The target is an SMI1/KNR4 family protein from Nocardia: MSYDQILLPSGVARTPAEVDAYLTAQEGQPEAGIVAEIAAELERRDGELPEADSFLSSTPLGGKDNGATLVVSTPYDAIGHVRALLFELATPRGYAVYDPQLTWLADPAGHIPATVTHGGAGEFPYVTRELLDLWLPALADPGPYLIVERGDQRYVQTYRHPDGRYTLEYRDGSPDRHFATSVDDAATVADLIWAWTTEDRADFDALDWERLEL

The starting design is a 73-residue minibinder: MPSPEEIKREFAEKVRKIKEENPGLFSFRLLGFVQQSPEIIQSVVEKLKGYPPGDRLEIIMELKKIAKEEIAK

Folding the sequences together gives this model.
């Protein structure tokens, strides 16, 4: 069984349906130079490993007429490793990463570098407002949380409760400066996390924060 | 409910067992086994049920660090 992740240019799609339409439109189109470049680098890195440790379930990746798109199939125990490689190669080249199994699209437009931990989807090397808007209302067991880390001991995190309310917490440099509040809805949490991430913190700082002893 | 230290210790033991059962696998494959293991996921979820959300998240972040450290040894 394999897991698919898909690369496509930034800005060509905003929804799973639009991704599907774009993929269909690209079938039969000559391979874009950027796709050939990314495919070759993935194959090169995979070839440095023993065959038993290969992170590609389907090769060759390159040399296919799928236009500006690339489908990368991986073993389940290599999903996180491949995701990190895909973002490393895609983001500098203006490419988005799409997961059709979990239906997230990470478009680098407007991204801010950060370590993002999503309890259901895994780790990501940046955050966008669009990702926050996608993920926050859908947080659910067994991993109903999202963490945005911008440095050692500098993070914001949220936990969605079964009743749809959120615990919002942040740490400001040390365990002694860890604060929590409650927020009633996903849109407000998204505004607040984005404000913290972009350092436009007036509304964030104005909340009734409780300092926690952790 | 178990203490955070007990949860971390038991998790480290499970990670070490996976590593011992899969000698020669690269670190990212071992980490993937840990992250995709239903047994480990269920065990962690059950042990954290008694904790407030902030404490759960802190423990989860420590477990992620422990997995990476144990695998890298």
């Amino acid at each position: 069984m394999s897991y698919d992740q898909i690369l496509l240019p930034s800005g060509v799609a905003r929804t799973p349906a639009e991704v599907d339409a774009y993929l269909t439109a690209q079938e039969g189109q000559p391979e874009a130079g950027i796709v050939a470049e990314i495919a070759a680098e993935l194959e090169r890195r995979d070839g440095e490993l023993p065959e038993a440790d290969s992170f590609l379930s389907s090769t060759p990746l390159g040399g296919k007429d799928n236009g500006a798109t690339l489908v990368v199939s991986t073993p389940y125990d290599a999903i996180g490793h491949v995701r990190a490689l895909l973002f490393e190669l895609a983001t500098p080249r203006g490419y988005a990463v799409y997961d059709p199994q979990l239906t997230w699209l990470a478009d680098p437009a407007g991204h801010i570098p950060a370590t993002v931990t999503h309890g259901g989807a895994g780790e990501f090397p940046y955050v966008t407002r669009e990702l926050l808007d996608l993920w926050l209302p859908a947080l659910a067991d067994p991993g109903p949380y999202l963490i945005v880390e911008r440095g050692d001991q500098r993070y914001v995190q949220t936990y969605r409760h079964p009743d749809g309310r959120y615990t919002l917490e942040y740490r400001d440099g040390s365990p002694d400066r860890h604060f929590a509040t409650s927020v009633d809805d996903a849109a407000t949490v998204a505004d607040l996390i984005w404000a913290w991430t972009t350092e436009d913190r007036a509304d964030f700082d104005a909340l009734d924060w409780e300092r926690l002893e952790l | 409910m178990p203490s955070p230290e007990e949860i971390k210790r038991e998790f480290a033991e499970k990670v070490r067992k996976i590593k011992e059962e899969n000698p020669g696998l690269f670190s990212f494959r071992l980490l993937g086994f840990v992250q995709q293991s239903p047994e480990i996921i269920q065990s962690v979820v059950e042990k954290l049920k008694g904790y407030p959300p902030g404490d759960r998240l802190e423990i989860i972040m420590e477990l992620k660090k422990i997995a990476k450290e144990e695998i890298a040894k």

The site has two patches. On one, binder helix 2 and the loop before it meet target loops and helices around Leu49, Asp53, Phe55 and Asp77. On the other, binder helix 4 lies across target strands, where Tyr145, Ile147 and Tyr159 sit alongside the charged Glu123 and Arg171. All structures here are predicted, and the binding outcomes are computed from them rather than measured.

### Variant 1: position 68

My guess from the modelling is that swapping lysine 68 to aspartate weakens binding. Lys68, on helix 4, only grazes target Glu123, yet with aspartate the binder cannot be placed reliably. Repulsion between the two acids is a plausible cause. The starting design remains the current lead.

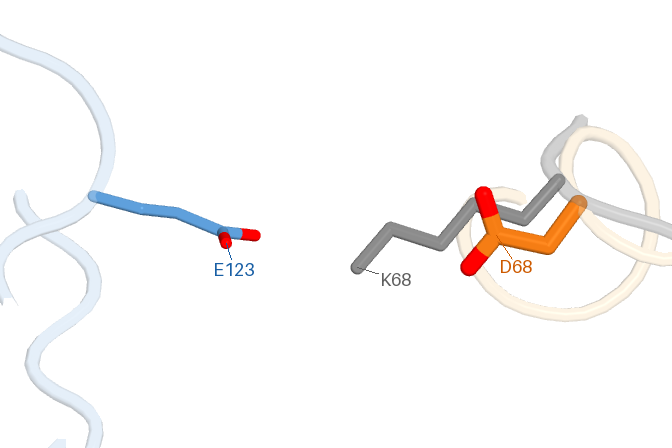
Lysine 68 to aspartate, with the old side chain in gray, the new one in orange and target Glu123 in blue. Each close-up shows one of several predicted models, with close polar atoms joined by dashes; only those that persist from model to model count as bonds in the text.

### Variant 2: position 33

The phenylalanine 33 to methionine swap greatly boosts predicted affinity. Both side chains rest against target Asp77 from helix 2, and binder Leu25 now reaches target Ala52. A slimmer, flexible chain may let this region settle more closely. This variant becomes the current lead.

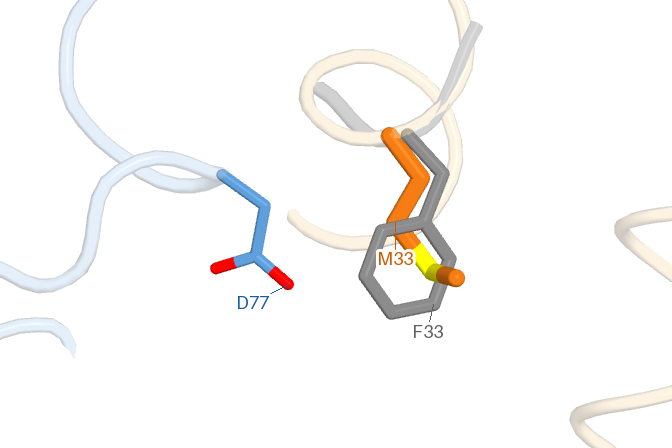
Phenylalanine 33 to methionine, beside target Asp77.

### Variant 3: position 64

Changing lysine 64 to glutamine is expected to lower binding. From helix 4, Lys64 hydrogen-bonds to target Thr117 and forms a salt bridge with target Glu123. Neutral glutamine merely brushes Thr117, which suggests that polarity alone is not enough.

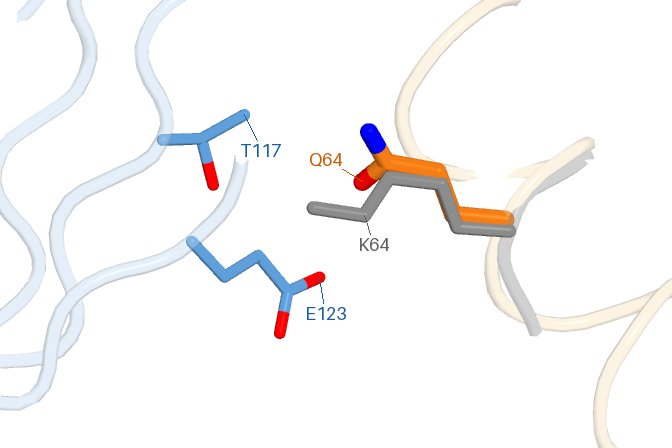
Lysine 64 to glutamine, with target Thr117 and Glu123.

### Variant 4: position 56

The modelled grip of the arginine 56 to lysine variant tightens considerably. Either residue on helix 4 lies against target Tyr159 and hydrogen-bonds to it, so the contacts don't explain the gain. Lys56 joins Met33 in the current lead.

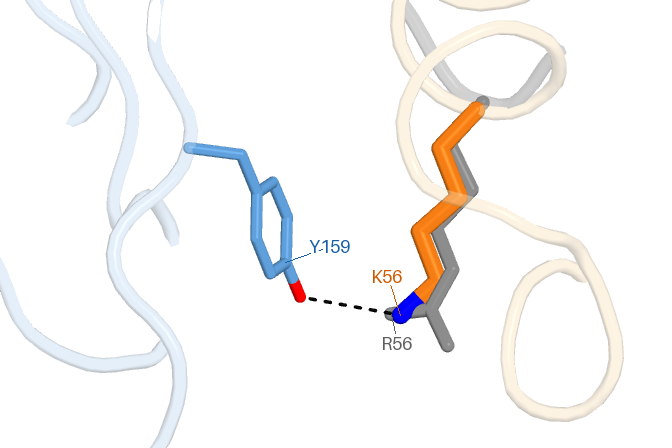
Arginine 56 to lysine, beside target Tyr159.

### Variant 5: position 64

I expect swapping lysine 64 to phenylalanine to weaken binding. The ring leans on target Thr117 but gives up the hydrogen bond and the salt bridge to target Glu123. Binder Leu25 also leaves target Ala52. Nonpolar contact seems a poor trade for the charge pair.

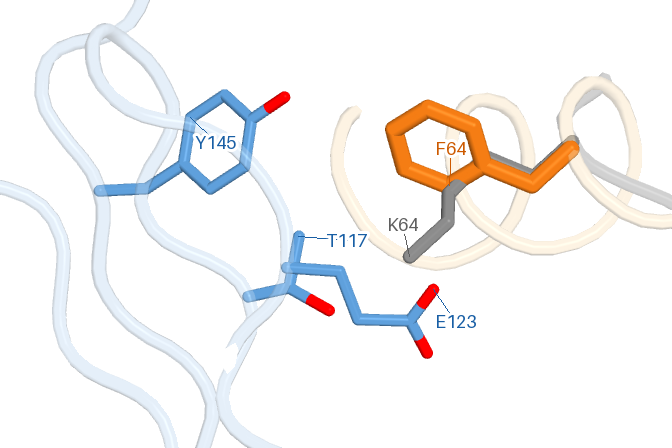
Lysine 64 to phenylalanine, with target Thr117, Glu123 and Tyr145.

### Variant 6: position 57

The leucine 57 to alanine swap severely compromises predicted affinity. Leu57, on helix 4, nestles against target Tyr145 and Gln157, and the alanine variant has no dependable docked position. A lone methyl group probably leaves a gap against the strands.

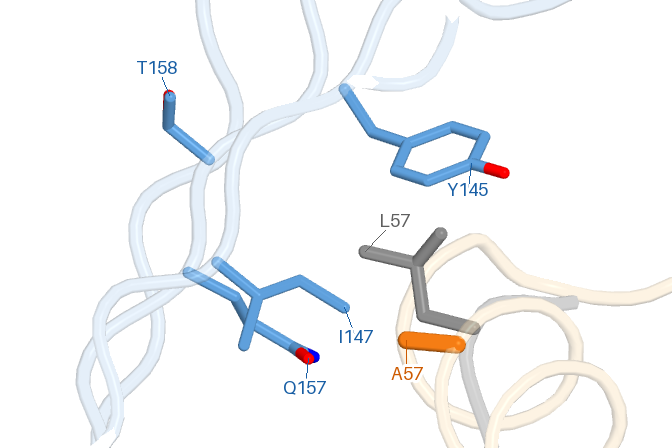
Leucine 57 to alanine, with target Tyr145, Ile147, Gln157 and Thr158.

### Variant 7: position 60

Introducing the isoleucine 60 to leucine swap lowers computed binding sharply. Leucine still meets target Tyr145, but Ile41 and Val45 on binder helix 3 lose the contact with target Pro142 that they have in the current lead. Moving the side chain's branch point may alter how the binder's helices fit together.

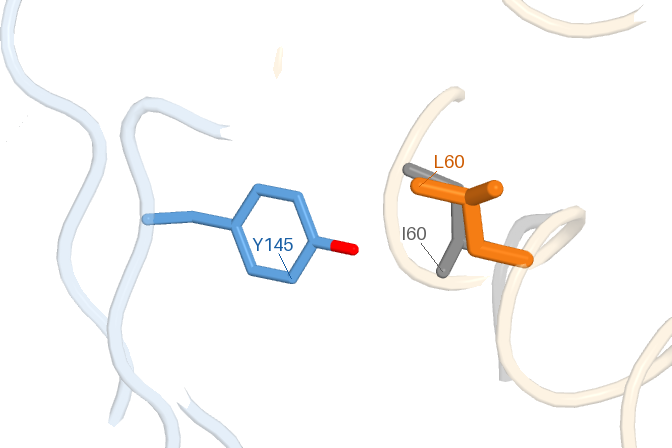
Isoleucine 60 to leucine, beside target Tyr145.

### Variant 8: position 64

The predicted grip of the lysine 64 to leucine variant loosens markedly. The bonds to target Thr117 and Glu123 vanish, with no lasting contact in their place. Binder Leu25 and Arg29 also stop resting on target Ala52 and Asp53, respectively. As with glutamine and phenylalanine, the missing positive charge is the likely problem.

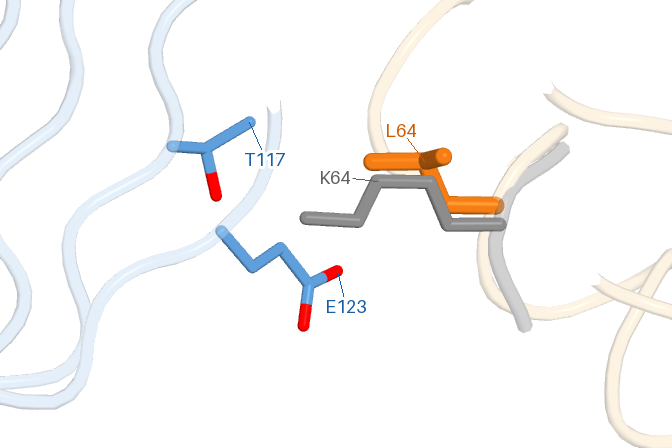
Lysine 64 to leucine, with target Thr117 and Glu123.

### Variant 9: position 53

Going by the prediction, swapping proline 53 to asparagine weakens binding substantially. Early in helix 4, Pro53 fits against target Tyr159, His161 and Thr167. Asparagine keeps Tyr159 and hydrogen-bonds to His161, but loses Thr167. Proline's compact, rigid ring is apparently worth more than the new bond.

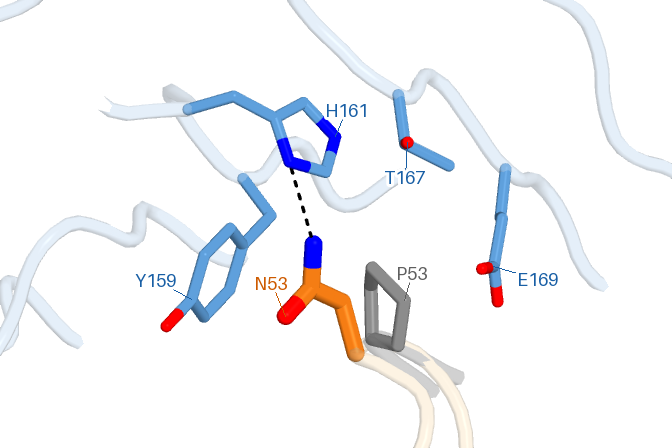
Proline 53 to asparagine, with target Tyr159, His161, Thr167 and Glu169.

### Variant 10: position 32

The glycine 32 to serine swap badly compromises computed affinity. Gly32, on helix 2, hardly reaches target Asp77, whereas serine presses against it and bonds to its backbone. Binder Gln36 also gains a bond to the backbone of target Tyr76.

However, binder Phe26 loses its backbone hydrogen bond to target Asp53, and binder Leu25 and Arg29 both lose target Ala52. I infer that even a small side chain here pushes its neighbours out of position.

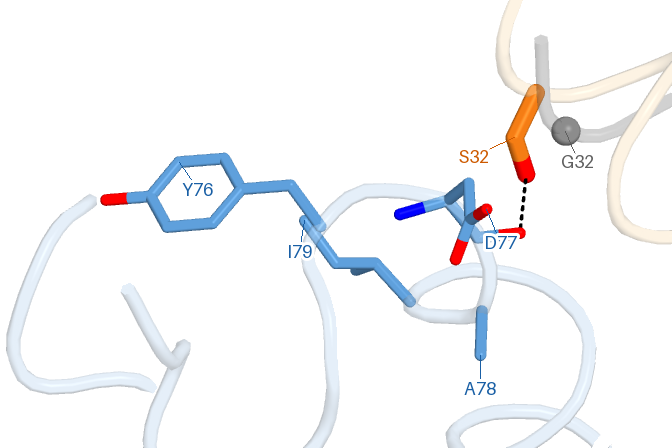
Glycine 32 to serine, with target Tyr76, Asp77, Ala78 and Ile79.

### Variant 11: position 58

Changing glutamate 58 to phenylalanine is predicted to lower binding a great deal. Glu58 ties helix 4 to target Arg171 through a salt bridge, while the ring finds no stable partner. Charge pairing appears to matter here too, this time with the acid on the binder.

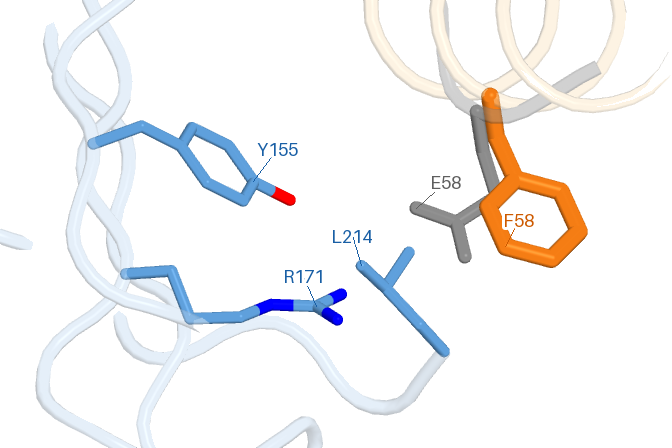
Glutamate 58 to phenylalanine, with target Tyr155, Arg171 and Leu214.

### Variant 12: position 28

The modelled grip of the phenylalanine 28 to asparagine variant loosens drastically. Phe28, on helix 2, sits among target Leu49, Phe55 and His81, and with asparagine no trustworthy arrangement emerges. A small polar amide presumably cannot cover this largely nonpolar patch.

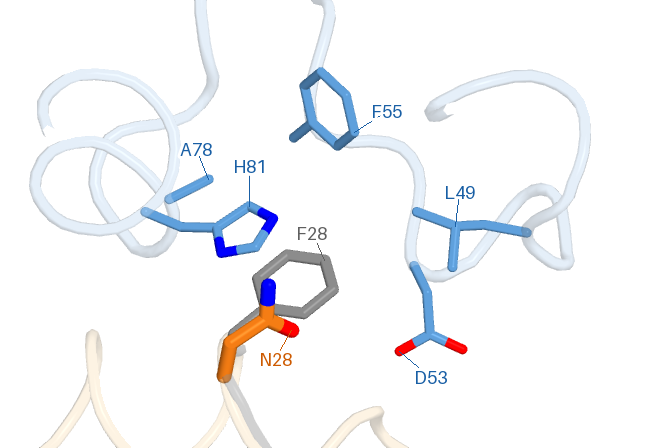
Phenylalanine 28 to asparagine, overlaid on the earlier design's pose, with target Leu49, Phe55 and His81.

### Variant 13: position 63

I expect swapping leucine 63 to alanine to weaken binding greatly. Neither residue holds a contact with the target, yet binder Ile41 and Val45 lose target Pro142, and binder Leu25 loses target Ala52. Leu63, on helix 4, may support the fold that positions those residues.

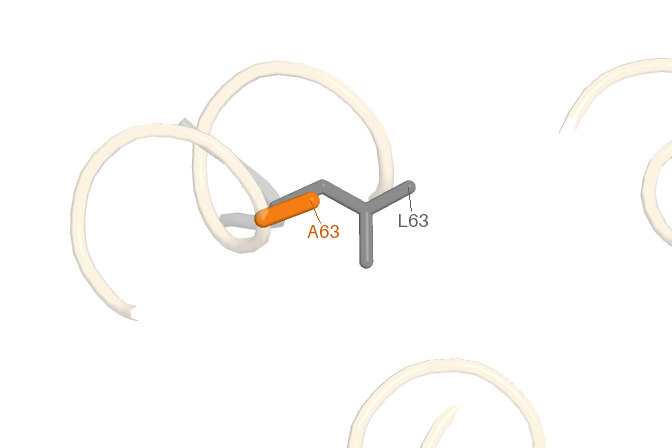
Leucine 63 to alanine, with no target residue near enough to draw.

### Variant 14: position 29

The arginine 29 to leucine swap heavily compromises predicted affinity. From helix 2, Arg29 hydrogen-bonds to the target backbone at Ala52 and Ser54, lies against target Asp53 and Asp77, and forms a salt bridge with the latter. Leucine's side chain can make none of the polar bonds, which probably explains why the binder's placement becomes uncertain.

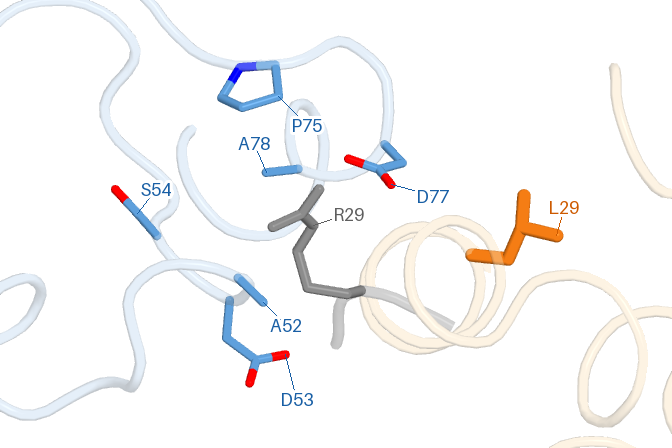
Arginine 29 to leucine, overlaid on the earlier design's pose, with target Ala52, Asp53, Ser54 and Asp77.

### Variant 15: position 26

Introducing the phenylalanine 26 to alanine swap raises computed binding. This loop residue gives up target Leu49 and Pro50 but still touches target Asp53 and bonds to it through its own backbone. Binder Leu25 and Arg29 also lose contact with target Ala52 and Asp53, respectively. These losses don't explain the gain, though the loop may sit more easily without the ring. Ala26 is carried into the current lead.

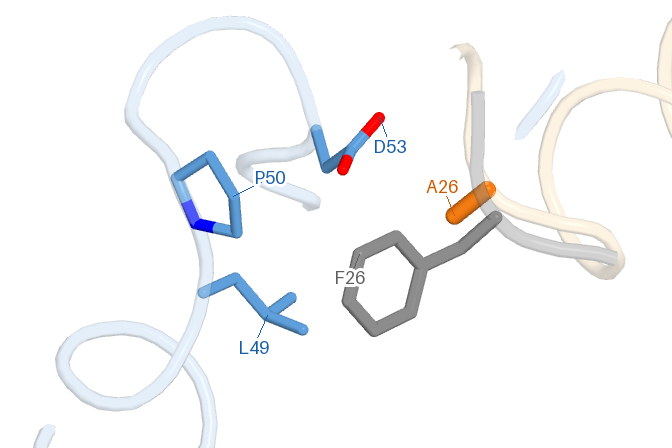
Phenylalanine 26 to alanine, with target Leu49, Pro50 and Asp53.

### Variant 16: position 29

The predicted grip of the arginine 29 to tyrosine variant loosens greatly. Arginine's bonds to target Ala52, Ser54 and Asp77 are gone. Tyrosine instead lies against target Leu49, Ala78 and His81 and bonds to the target backbone at Asp53.

The binder shifts: its Leu25 and Gln35 pick up target Asp53 and Glu123, while its Ala26 and Phe28 lose target Asp53 and Leu49, respectively. Together with the leucine result, this suggests that arginine helps fix the binder's orientation.

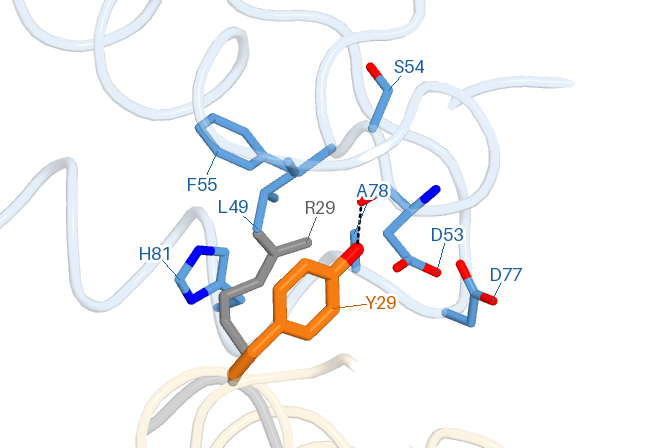
Arginine 29 to tyrosine, with the old binder overlaid on the new pose near target Leu49, Asp53, Asp77 and His81.

### Variant 17: position 28

My guess from the modelling is that swapping phenylalanine 28 to isoleucine weakens binding severely. Isoleucine keeps target Leu49 and His81 and adds contact and a backbone hydrogen bond with target Asp53, but it misses target Phe55. Binder Lys64 also loses its bond to target Thr117. Since asparagine fares poorly too, the ring's size and shape seem to count as well as its hydrophobicity.

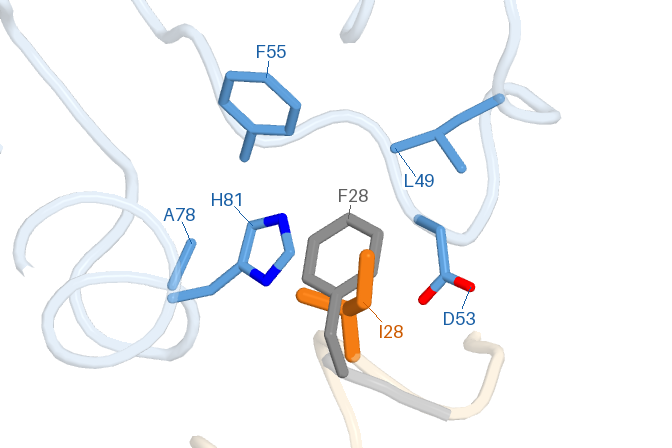
Phenylalanine 28 to isoleucine, with target Leu49, Asp53, Phe55 and His81.

### What this target wants

The best design combines Ala26, Met33 and Lys56, and is predicted to bind far better than the start, with a confidently modelled interface: MPSPEEIKREFAEKVRKIKEENPGLASFRLLGMVQQSPEIIQSVVEKLKGYPPGDKLEIIMELKKIAKEEIAK

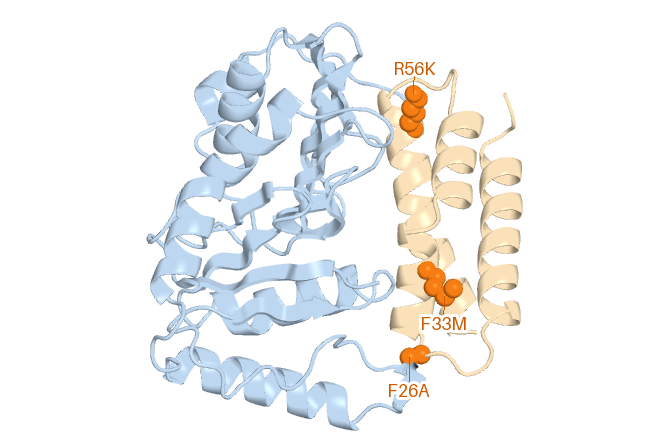
The final complex, with the target in pale blue, the binder in pale orange and the side chains that differ from the start as orange spheres.

On the target's loops and helices, the predictions favor an aromatic binder Phe28 against target Leu49, Phe55 and His81, and binder Arg29 linking target Asp77 to the nearby backbone. Around these they prefer less bulk: alanine over phenylalanine at 26, glycine over serine at 32, and methionine over phenylalanine at 33.

On the strands, they favor nonpolar binder Pro53, Leu57 and Ile60 against the target's tyrosines, and lysine over arginine at 56. Complementary charges complete the patch, with binder Glu58 facing target Arg171 and binder Lys64 facing target Glu123. Binder Ile41, Val45, Gly54 and Met61 also make contacts, but no variant tests them.

The predictions argue against removing those charge pairs, placing aspartate at binder position 68, or trimming binder Leu57 or Leu63. They also warn against judging a swap by the bonds it adds, since binder Ser32, Asn53 and Tyr29 each make a new hydrogen bond and are each expected to bind much more weakly.